# Side-chain requirements for a minibinder against an archaeal acetate–CoA ligase subunit

A surface built from loops, strands and short helices poses a mixed chemical problem: a binder must cover nonpolar patches while satisfying exposed backbone groups and accommodating nearby charges. The site studied here, on subunit alpha of archaeal acetate–CoA ligase [ADP-forming] II, was of this kind.

Target sequence: MNVAVIGASADRKKYGNKAVRAWIAAGHSVYPVNPKENEIEGIRCYKSISEIPVNVDVATLYLPPSAAVLALDQIAEKKVGLVYVNPGVESPELSAKGKTLKLRLINACSILAAGQDPEKL

Starting 73-residue minibinder: DLLLEEIRRLSRIPDLSAEAAIQALAVMPGNAADFIERRFGPEAAAELKRRQRRHAEHYQRQRREFGRGWYNQ

Structure prediction before any mutation:
């Protein structure tokens, strides 16, 4: 699958970096998104999900709640099939907006959803 | 209902393994044990419940650590 990691990080101690490594290890094509980075883990990093040149099957959010709410508009326009809302990203506003946009939002650790162990990353 | 939609999707996969089904459902809230038990037996349903509990505990632990710079954007 094509997986967008929104809020990806160059810092290997952060979950936004562990998620990039986890979804690669699970055998997926990974598209890190962070407007402040050009590359993450040797992979081209995109300024927004809109700039990814392929369909995106899964988006995983590693953003503060207010930033995550703003990101849903581009995620809906990209017609992403599934969105993982990682711990601490969730808010009532996010859930309400996801419903309005008819997005599939799942409150889950996306590293575990990829079948990876966050303690080993 | 996201759980019911995912169960319907999985039900259409003819060569679905117990491991693949459990992995897909373990991160979702709600009771999927009946579906797994019918298709893969009671031991698989028990494993699903164990993984759902593990995921829930991990999720709550990560939430307590939220704000320590983990999503520093």
């Amino acid at each position: 699958m094509n997986v967008a990691v929104i809020g990806a990080s160059a810092d290997r101690k952060k979950y936004g970096n562990k998620a990039v490594r986890a979804w690669i290890a699970a055998g997926h094509s990974v598209y890190p998104v962070n407007p402040k980075e050009n590359e993450i883990e040797g992979i081209r990093c995109y300024k927004s999900i809109s700039e990814i040149p392929v369909n995106v099957d899964v988006a995983t959010l590693y953003l503060p709640p207010s930033a995550a709410v703003l990101a849903l508009d581009q995620i809906a326009e990209k017609k992403v099939g599934l969105v993982y809302v990682n711990p601490g990203v969730e808010s009532p506003e996010l859930s309400a907006k996801g419903k309005t946009l008819k997005l599939r939002l799942i409150n889950a650790c996306s590293i575990l959803a990829a079948g990876q162990d966050p303690e080993k990353l | 209902d996201l759980l019911l939609e995912e169960i319907r999707r999985l039900s259409r996969i003819p060569d679905l393994s117990a491991e693949a089904a459990i992995q897909a459902l373990a991160v979702m809230p709600g009771n999927a044990a009946d579906f797994i038990e019918r298709r893969f037996g009671p031991e698989a349903a028990a494993e699903l419940k164990r993984r759902q509990r593990r995921h829930a505990e991990h999720y709550q632990r990560q939430r307590r650590e939220f704000g320590r710079g983990w999503y520093n954007q």

All structures and effects on binding were computed, and none was measured. Each mutant was compared with the parent sequence, meaning the best design up to that point, and its replacements were carried forward only where stated.

## Helix 4 and the target loops

In the first mutant, Tyr59→Gln was paired with Trp70→Arg. Binder Tyr59 had hydrogen-bonded to the backbone of target Val85 and Asn86 and lain against Pro87, Asn107 and Ala108, while Trp70 had touched target Tyr15. Once both replacements were made, the predicted interaction was about as strong as before. Gln59 bonded instead to the backbone of target Cys109, and Arg70 to that of target Lys13 and Tyr15, perhaps offsetting the losses.

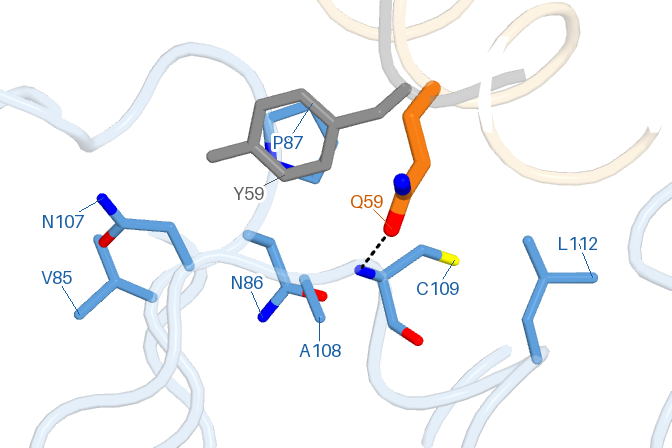
Tyr59→Gln beside target Val85, Asn86, Pro87 and Cys109, with the old side chain gray, the new one orange and target residues blue. Dashes in these pictures mark polar contacts in a single prediction; a bond that most other predictions lack is treated as absent in the text.

Gln62→Asp and Arg63→Asn altered a hydrogen-bond partner of target Tyr15 and a salt-bridge partner of target Glu90, respectively. The pair amounted to a downgrade in predicted binding. No reliable pose emerged, although making the binder more negative near Glu90 was plausibly unfavorable.

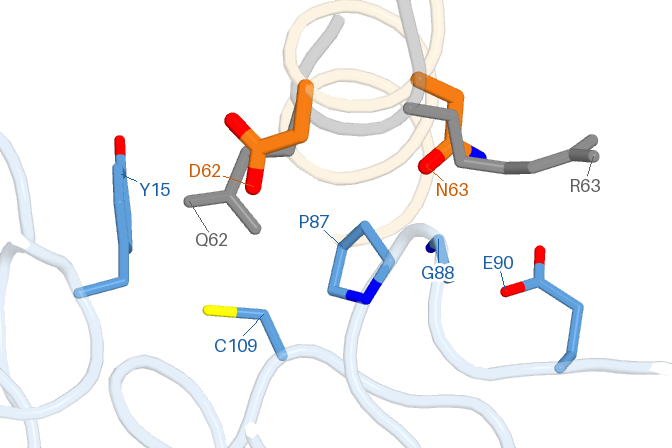
Gln62→Asp and Arg63→Asn, superimposed on the parent pose, near target Tyr15, Pro87 and Glu90.

## Helix 2 and its neighbors

Gln23→Arg changed a residue resting on target Gly115, and Asp34→Glu a helix 3 residue without a steady contact. Carrying both, the binder was predicted to attach about as firmly. Arg23 also reached target Ala113 and Ala114, to no evident benefit.

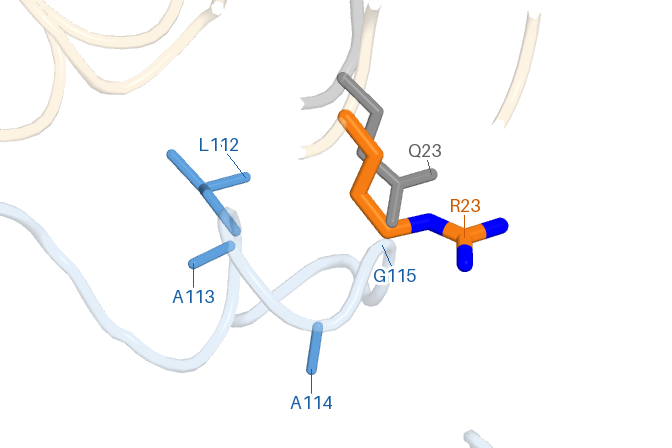
Gln23→Arg beside target Ala113, Ala114 and Gly115.

Gln23→Ile came with Met28→Tyr, at positions touching target Gly115 and Ile106. With these made, modelled binding was better, and the mutant became the parent sequence. Both residues kept their partners, and binder Glu5 settled against target Arg104. A branched hydrocarbon and an aromatic ring may have fitted these nonpolar spots more closely, though neither was tested alone.

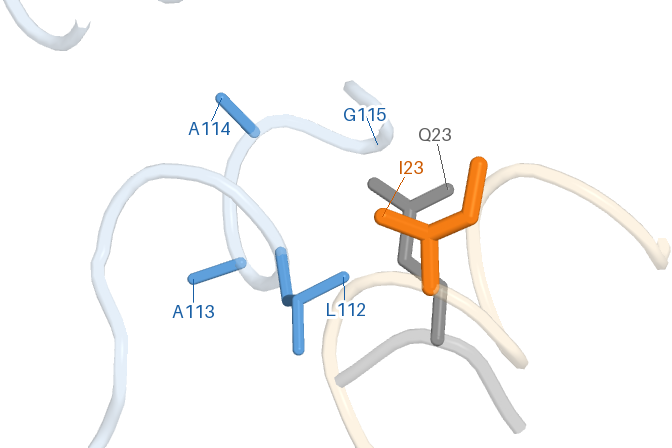
Gln23→Ile beside target Leu112 through Gly115.

## Helix 4 and the C-terminal loop

Leu2→Tyr, Tyr59→Gln and Tyr71→Asp were combined next. Leu2 had touched target Arg104 and Ile106, and Tyr59 had held its original backbone bonds. Tyr71 had lain among target Tyr62, Leu63, Pro64 and Val89, bonding to the Pro87 backbone. The computed consequence was far worse binding. The pose shifted, and Asp71 paired with target Lys14 but approached the like-charged Asp11. Since Gln59 had been tolerated earlier, losing the ring at 71 was a plausible cause.

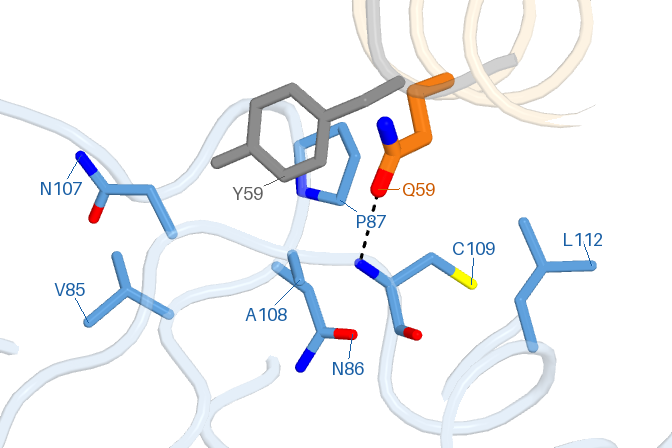
Tyr59→Gln among target Val85, Asn86, Pro87 and Cys109.

His55→Asn and Tyr59→Phe changed two residues bonded to target backbone, His55 having engaged Cys109 while touching Ala108 and Leu112. Checked in silico, the mutant looked much weaker. Asn55 retained only target Leu112, and Phe59 kept the ring contacts without the hydrogen bonds, suggesting a cost for leaving backbone groups unsatisfied.

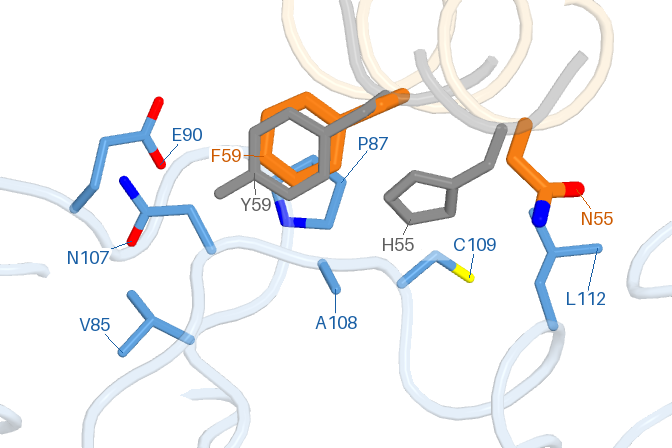
His55→Asn and Tyr59→Phe near target Val85, Pro87, Cys109 and Leu112.

Ile23→Asn and Phe66→Tyr involved residues lying against target Gly115 and Tyr15. Once they were introduced, the predicted interaction was undermined. Both partners were retained, so the contacts did not explain the loss.

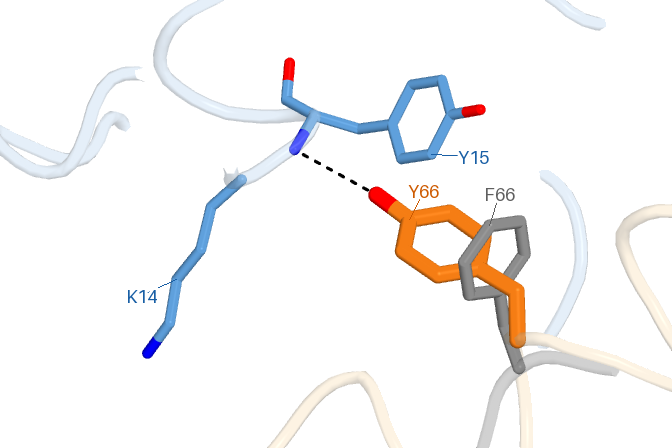
Phe66→Tyr beside target Lys14 and Tyr15.

Arg54→Tyr alone replaced a residue with no stable target contact. It represented a large downgrade in modelled binding. Tyr54 reached target Leu112 and hydrogen-bonded to Asp117, but the pose moved, and binder Leu2 and Glu5 lost target Arg104, which now met binder Glu6 and the like-charged Arg9. The local gain may have been paid for across the interface.

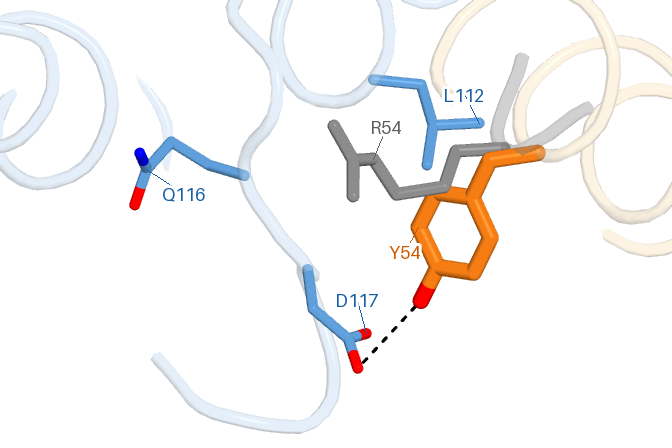
Arg54→Tyr near target Leu112 and Asp117, with the parent superimposed on the new pose.

Ile23→Glu and Tyr71→Phe altered the contact with target Gly115 and the ring bonded to target Pro87. Carrying them, the binder was expected to attach far less firmly. Glu23 only grazed the target, Phe71 kept its nonpolar neighbors without the hydrogen bond, and binder His55 lost its bond to target Cys109. Any of these could have contributed.

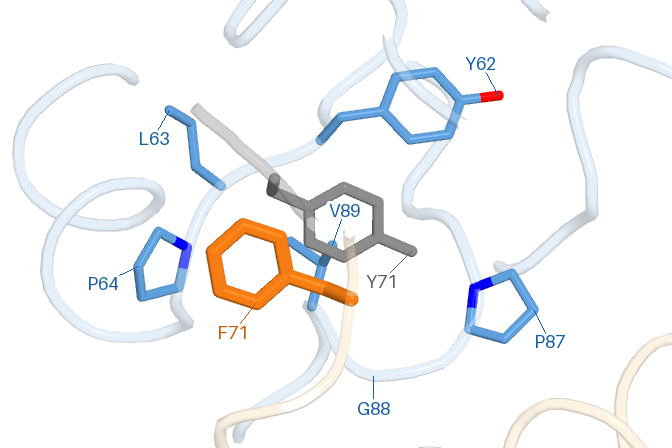
Tyr71→Phe among target Tyr62, Leu63, Pro87 and Val89, with the parent superimposed on the new pose.

## The target strands and the Leu112 patch

Glu5→Ser replaced the salt-bridge partner of target Arg104, and His58→Asp a ring covering target Cys109, Leu112 and Pro118. With both made, binding was predicted to be far poorer. Ser5 scarcely reached Arg104 and Asp58 kept only Leu112, so both side chains were probably too short.

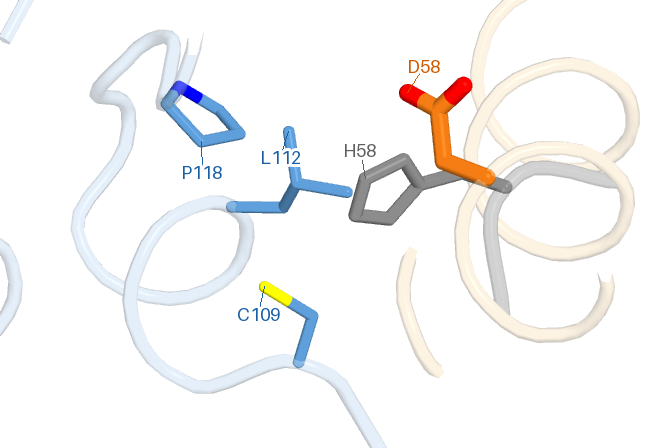
His58→Asp beside target Cys109, Leu112 and Pro118.

Ile23→Tyr, Tyr28→Trp and Tyr59→Phe changed the partners of target Gly115, Ile106 and the Val85–Asn86 backbone, respectively. In consequence, computed binding worsened greatly. Tyr23 stayed on Gly115 and Trp28 added target Leu82, whereas Phe59 again lacked the backbone bonds. This implicated the missing hydroxyl without isolating it.

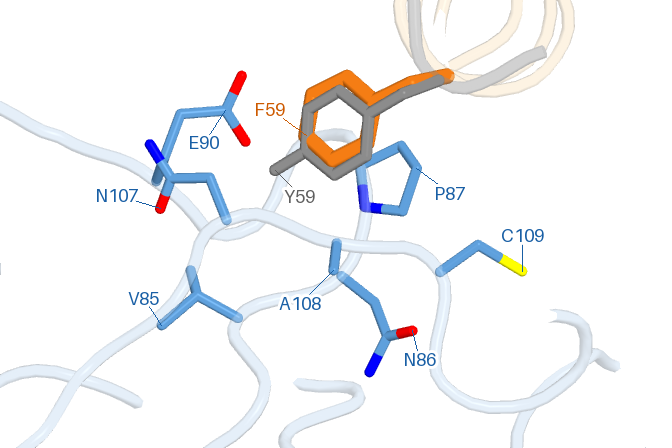
Tyr59→Phe among target Val85, Asn86, Pro87 and Asn107.

Leu2→Met affected a neighbor of target Arg104 and Ile106, and Arg68→Met a residue without a lasting contact. In silico, the pair looked like a downgrade. Met2 added target Leu105 while binder Glu5 lay less closely against Arg104, changes that offered no clear explanation.

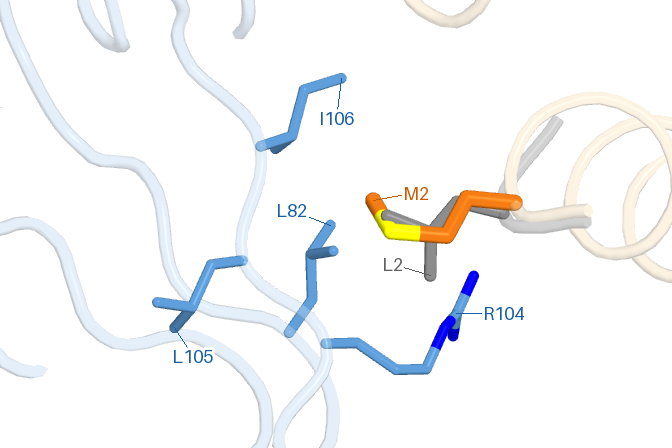
Leu2→Met beside target Arg104, Leu105 and Ile106.

His55→Arg, Arg68→Lys and Tyr71→Phe replaced the residues bonded to target Cys109 and Pro87, along with the noncontacting Arg68. Once all were made, the predicted interaction was severely undermined. The complex could not be modelled with confidence, so loss of those bonds remained a conjecture.

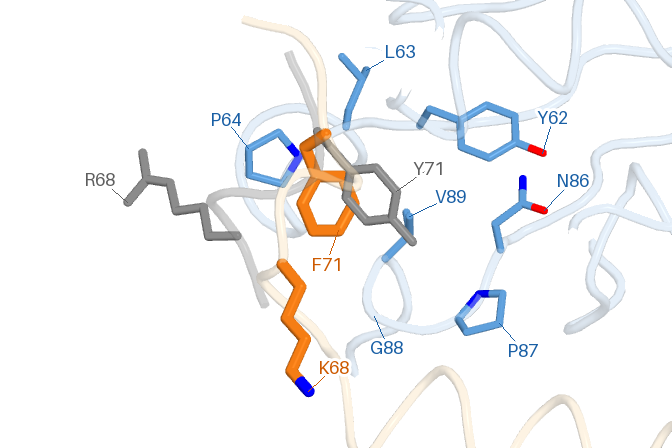
Tyr71→Phe and Arg68→Lys, shown with target Tyr62, Leu63, Pro87 and Val89.

Ala20→Glu, Arg54→Tyr and Trp70→Gly involved positions with little contact, only Trp70 having brushed target Lys14. Together they were an upgrade to predicted binding and entered the parent sequence. Tyr54 rested on target Leu112, now without the Asp117 bond or a shifted pose, and binder Tyr71 gained nonpolar contact with target Pro87. Because Tyr54 alone had fared badly, its effect apparently depended on one or both companions.

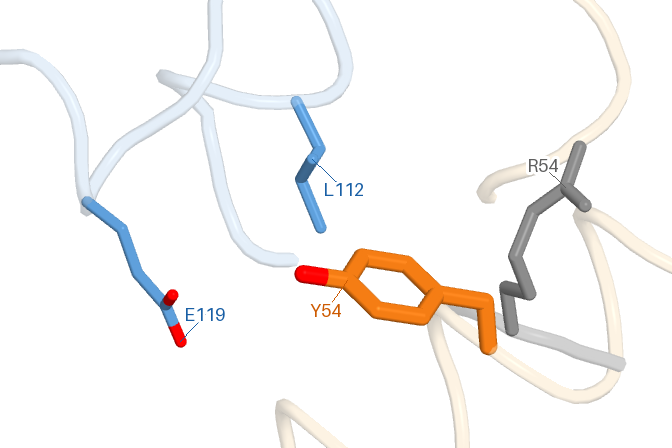
Arg54→Tyr near target Leu112 and Glu119.

## The loop after helix 2 and the interface rim

Val27→Tyr, Tyr28→Gln and His58→Asn followed. Val27 had nestled among target Ala108, Leu112 and Ala113, Tyr28 against Ile106, and His58 over Cys109, Leu112 and Pro118. So altered, the binder was predicted to attach much less firmly. Tyr27 moved to target Asn107, Gln28 lost steady contact and Asn58 kept only Leu112, which probably left nonpolar surface uncovered.

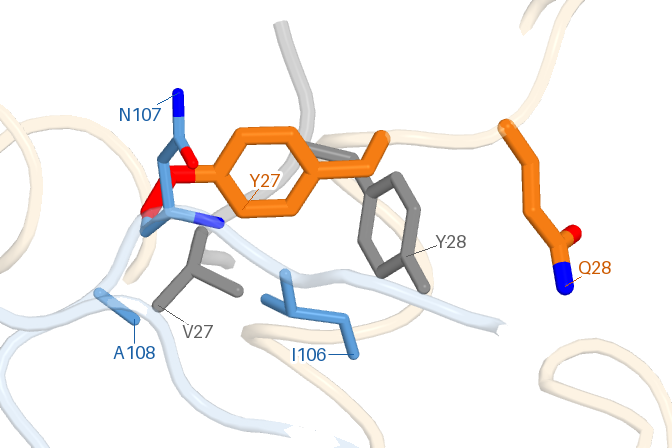
Val27→Tyr and Tyr28→Gln near target Ile106, Asn107 and Ala108, with the parent superimposed on the new pose.

Leu2→Val, Arg61→Lys and Gln73→Lys changed the partners of target Arg104, Glu119 and Leu63, respectively. With these in place, expected binding was far poorer. Val2 only skimmed the target strands, Lys61 preserved the salt bridge, and Lys73 moved to target Pro64 and Ala67. Such modest differences did not account for the size of the loss.

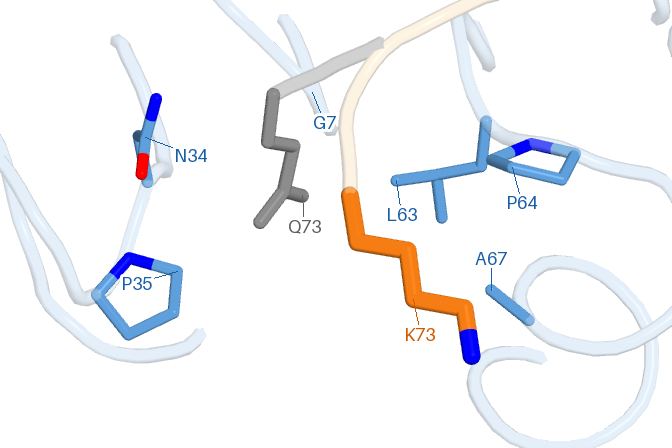
Gln73→Lys near target Leu63, Pro64 and Ala67.

## The surface around target Tyr15

Ile23→Met, Val27→Met and Gln62→Ile altered the contacts with target Gly115, the Leu112 patch, and Tyr15 and Pro87, respectively. The modelled result was much worse binding. Met23 hardly met Gly115, Met27 lost Leu112, and Ile62 kept both neighbors without the Tyr15 hydrogen bond. Poor fit of the methionines was one possible cause.

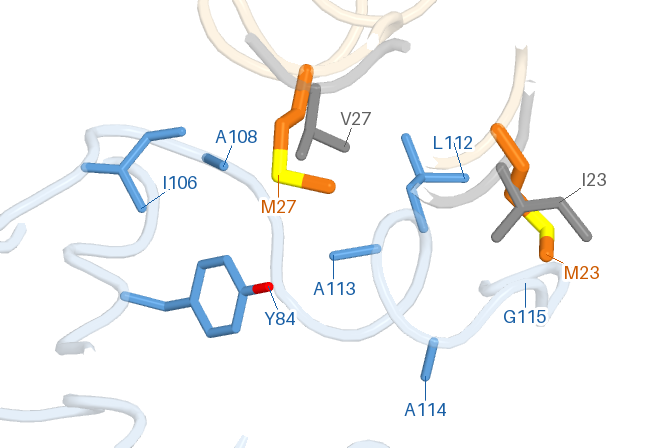
Ile23→Met and Val27→Met near target Ala108, Leu112, Ala113 and Gly115.

Gln62→Arg was then made alone, replacing the amide that bonded to target Tyr15 and touched Pro87. Checked in silico, it looked like an upgrade and was retained. Arg62 lay against both residues without the hydrogen bond, while binder Tyr71 ceased to rest on Pro87. The bond was thus apparently dispensable, and a long cationic side chain may have suited the aromatic ring better.

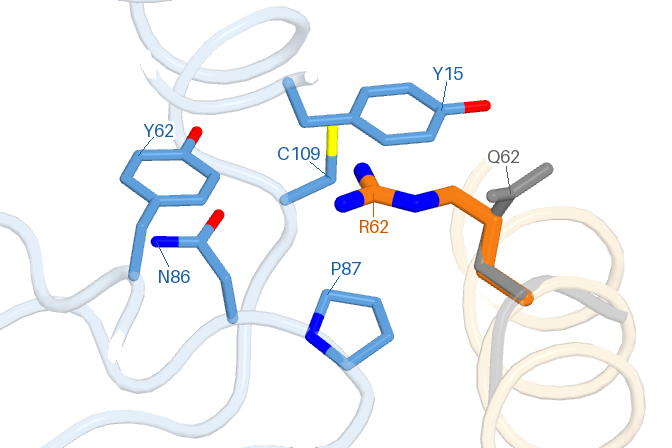
Gln62→Arg beside target Tyr15 and Pro87.

## The interface as a whole

The best design carried Ala20→Glu, Gln23→Ile, Met28→Tyr, Arg54→Tyr, Gln62→Arg and Trp70→Gly. Its interface was modelled confidently, and its predicted binding was far better than at the start.

Final sequence: DLLLEEIRRLSRIPDLSAEEAIIALAVYPGNAADFIERRFGPEAAAELKRRQRYHAEHYQRRRREFGRGGYNQ

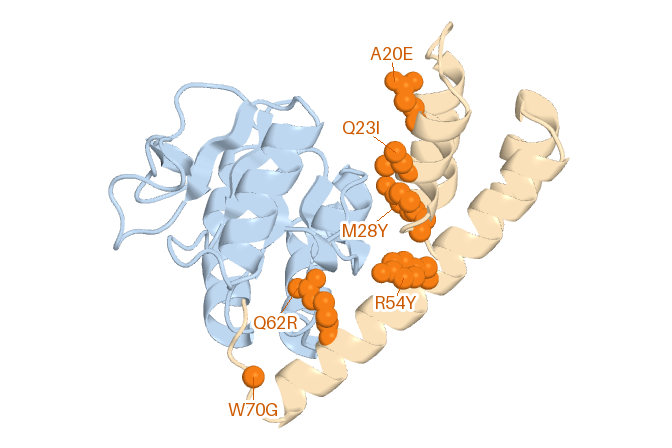
The final complex, with the target pale blue, the binder pale orange and side chains that differ from the start as orange spheres.

The predictions favored a binder whose helix 4 combined ring contacts with hydrogen bonds to target backbone. Binder His55 and His58 covered the target's Leu112 patch, with His55 bonding to Cys109, and binder Tyr59 bonded to target Val85 and the Glu90 side chain. Glutamine, also able to bond, was tolerated at 59 in one combination. Binder Arg63 paired with Glu90, and Arg62, against target Tyr15 and Pro87, was the only gain traced to a single replacement. At the flanks, the models favored nonpolar or aromatic residues at binder positions 2, 23, 27 and 28, with compact valine at 27, and an acid at 5 facing target Arg104.

The predictions argued against phenylalanine at binder position 59, short polar residues at 55 and 58, larger residues at 27, and Tyr54 introduced alone. Every mutant lacking binder Tyr71 also fared far worse, although that residue was not among the steady contacts of the final model. Apart from Tyr54, these cautions rested on combined replacements, so the share of each position remained an inference.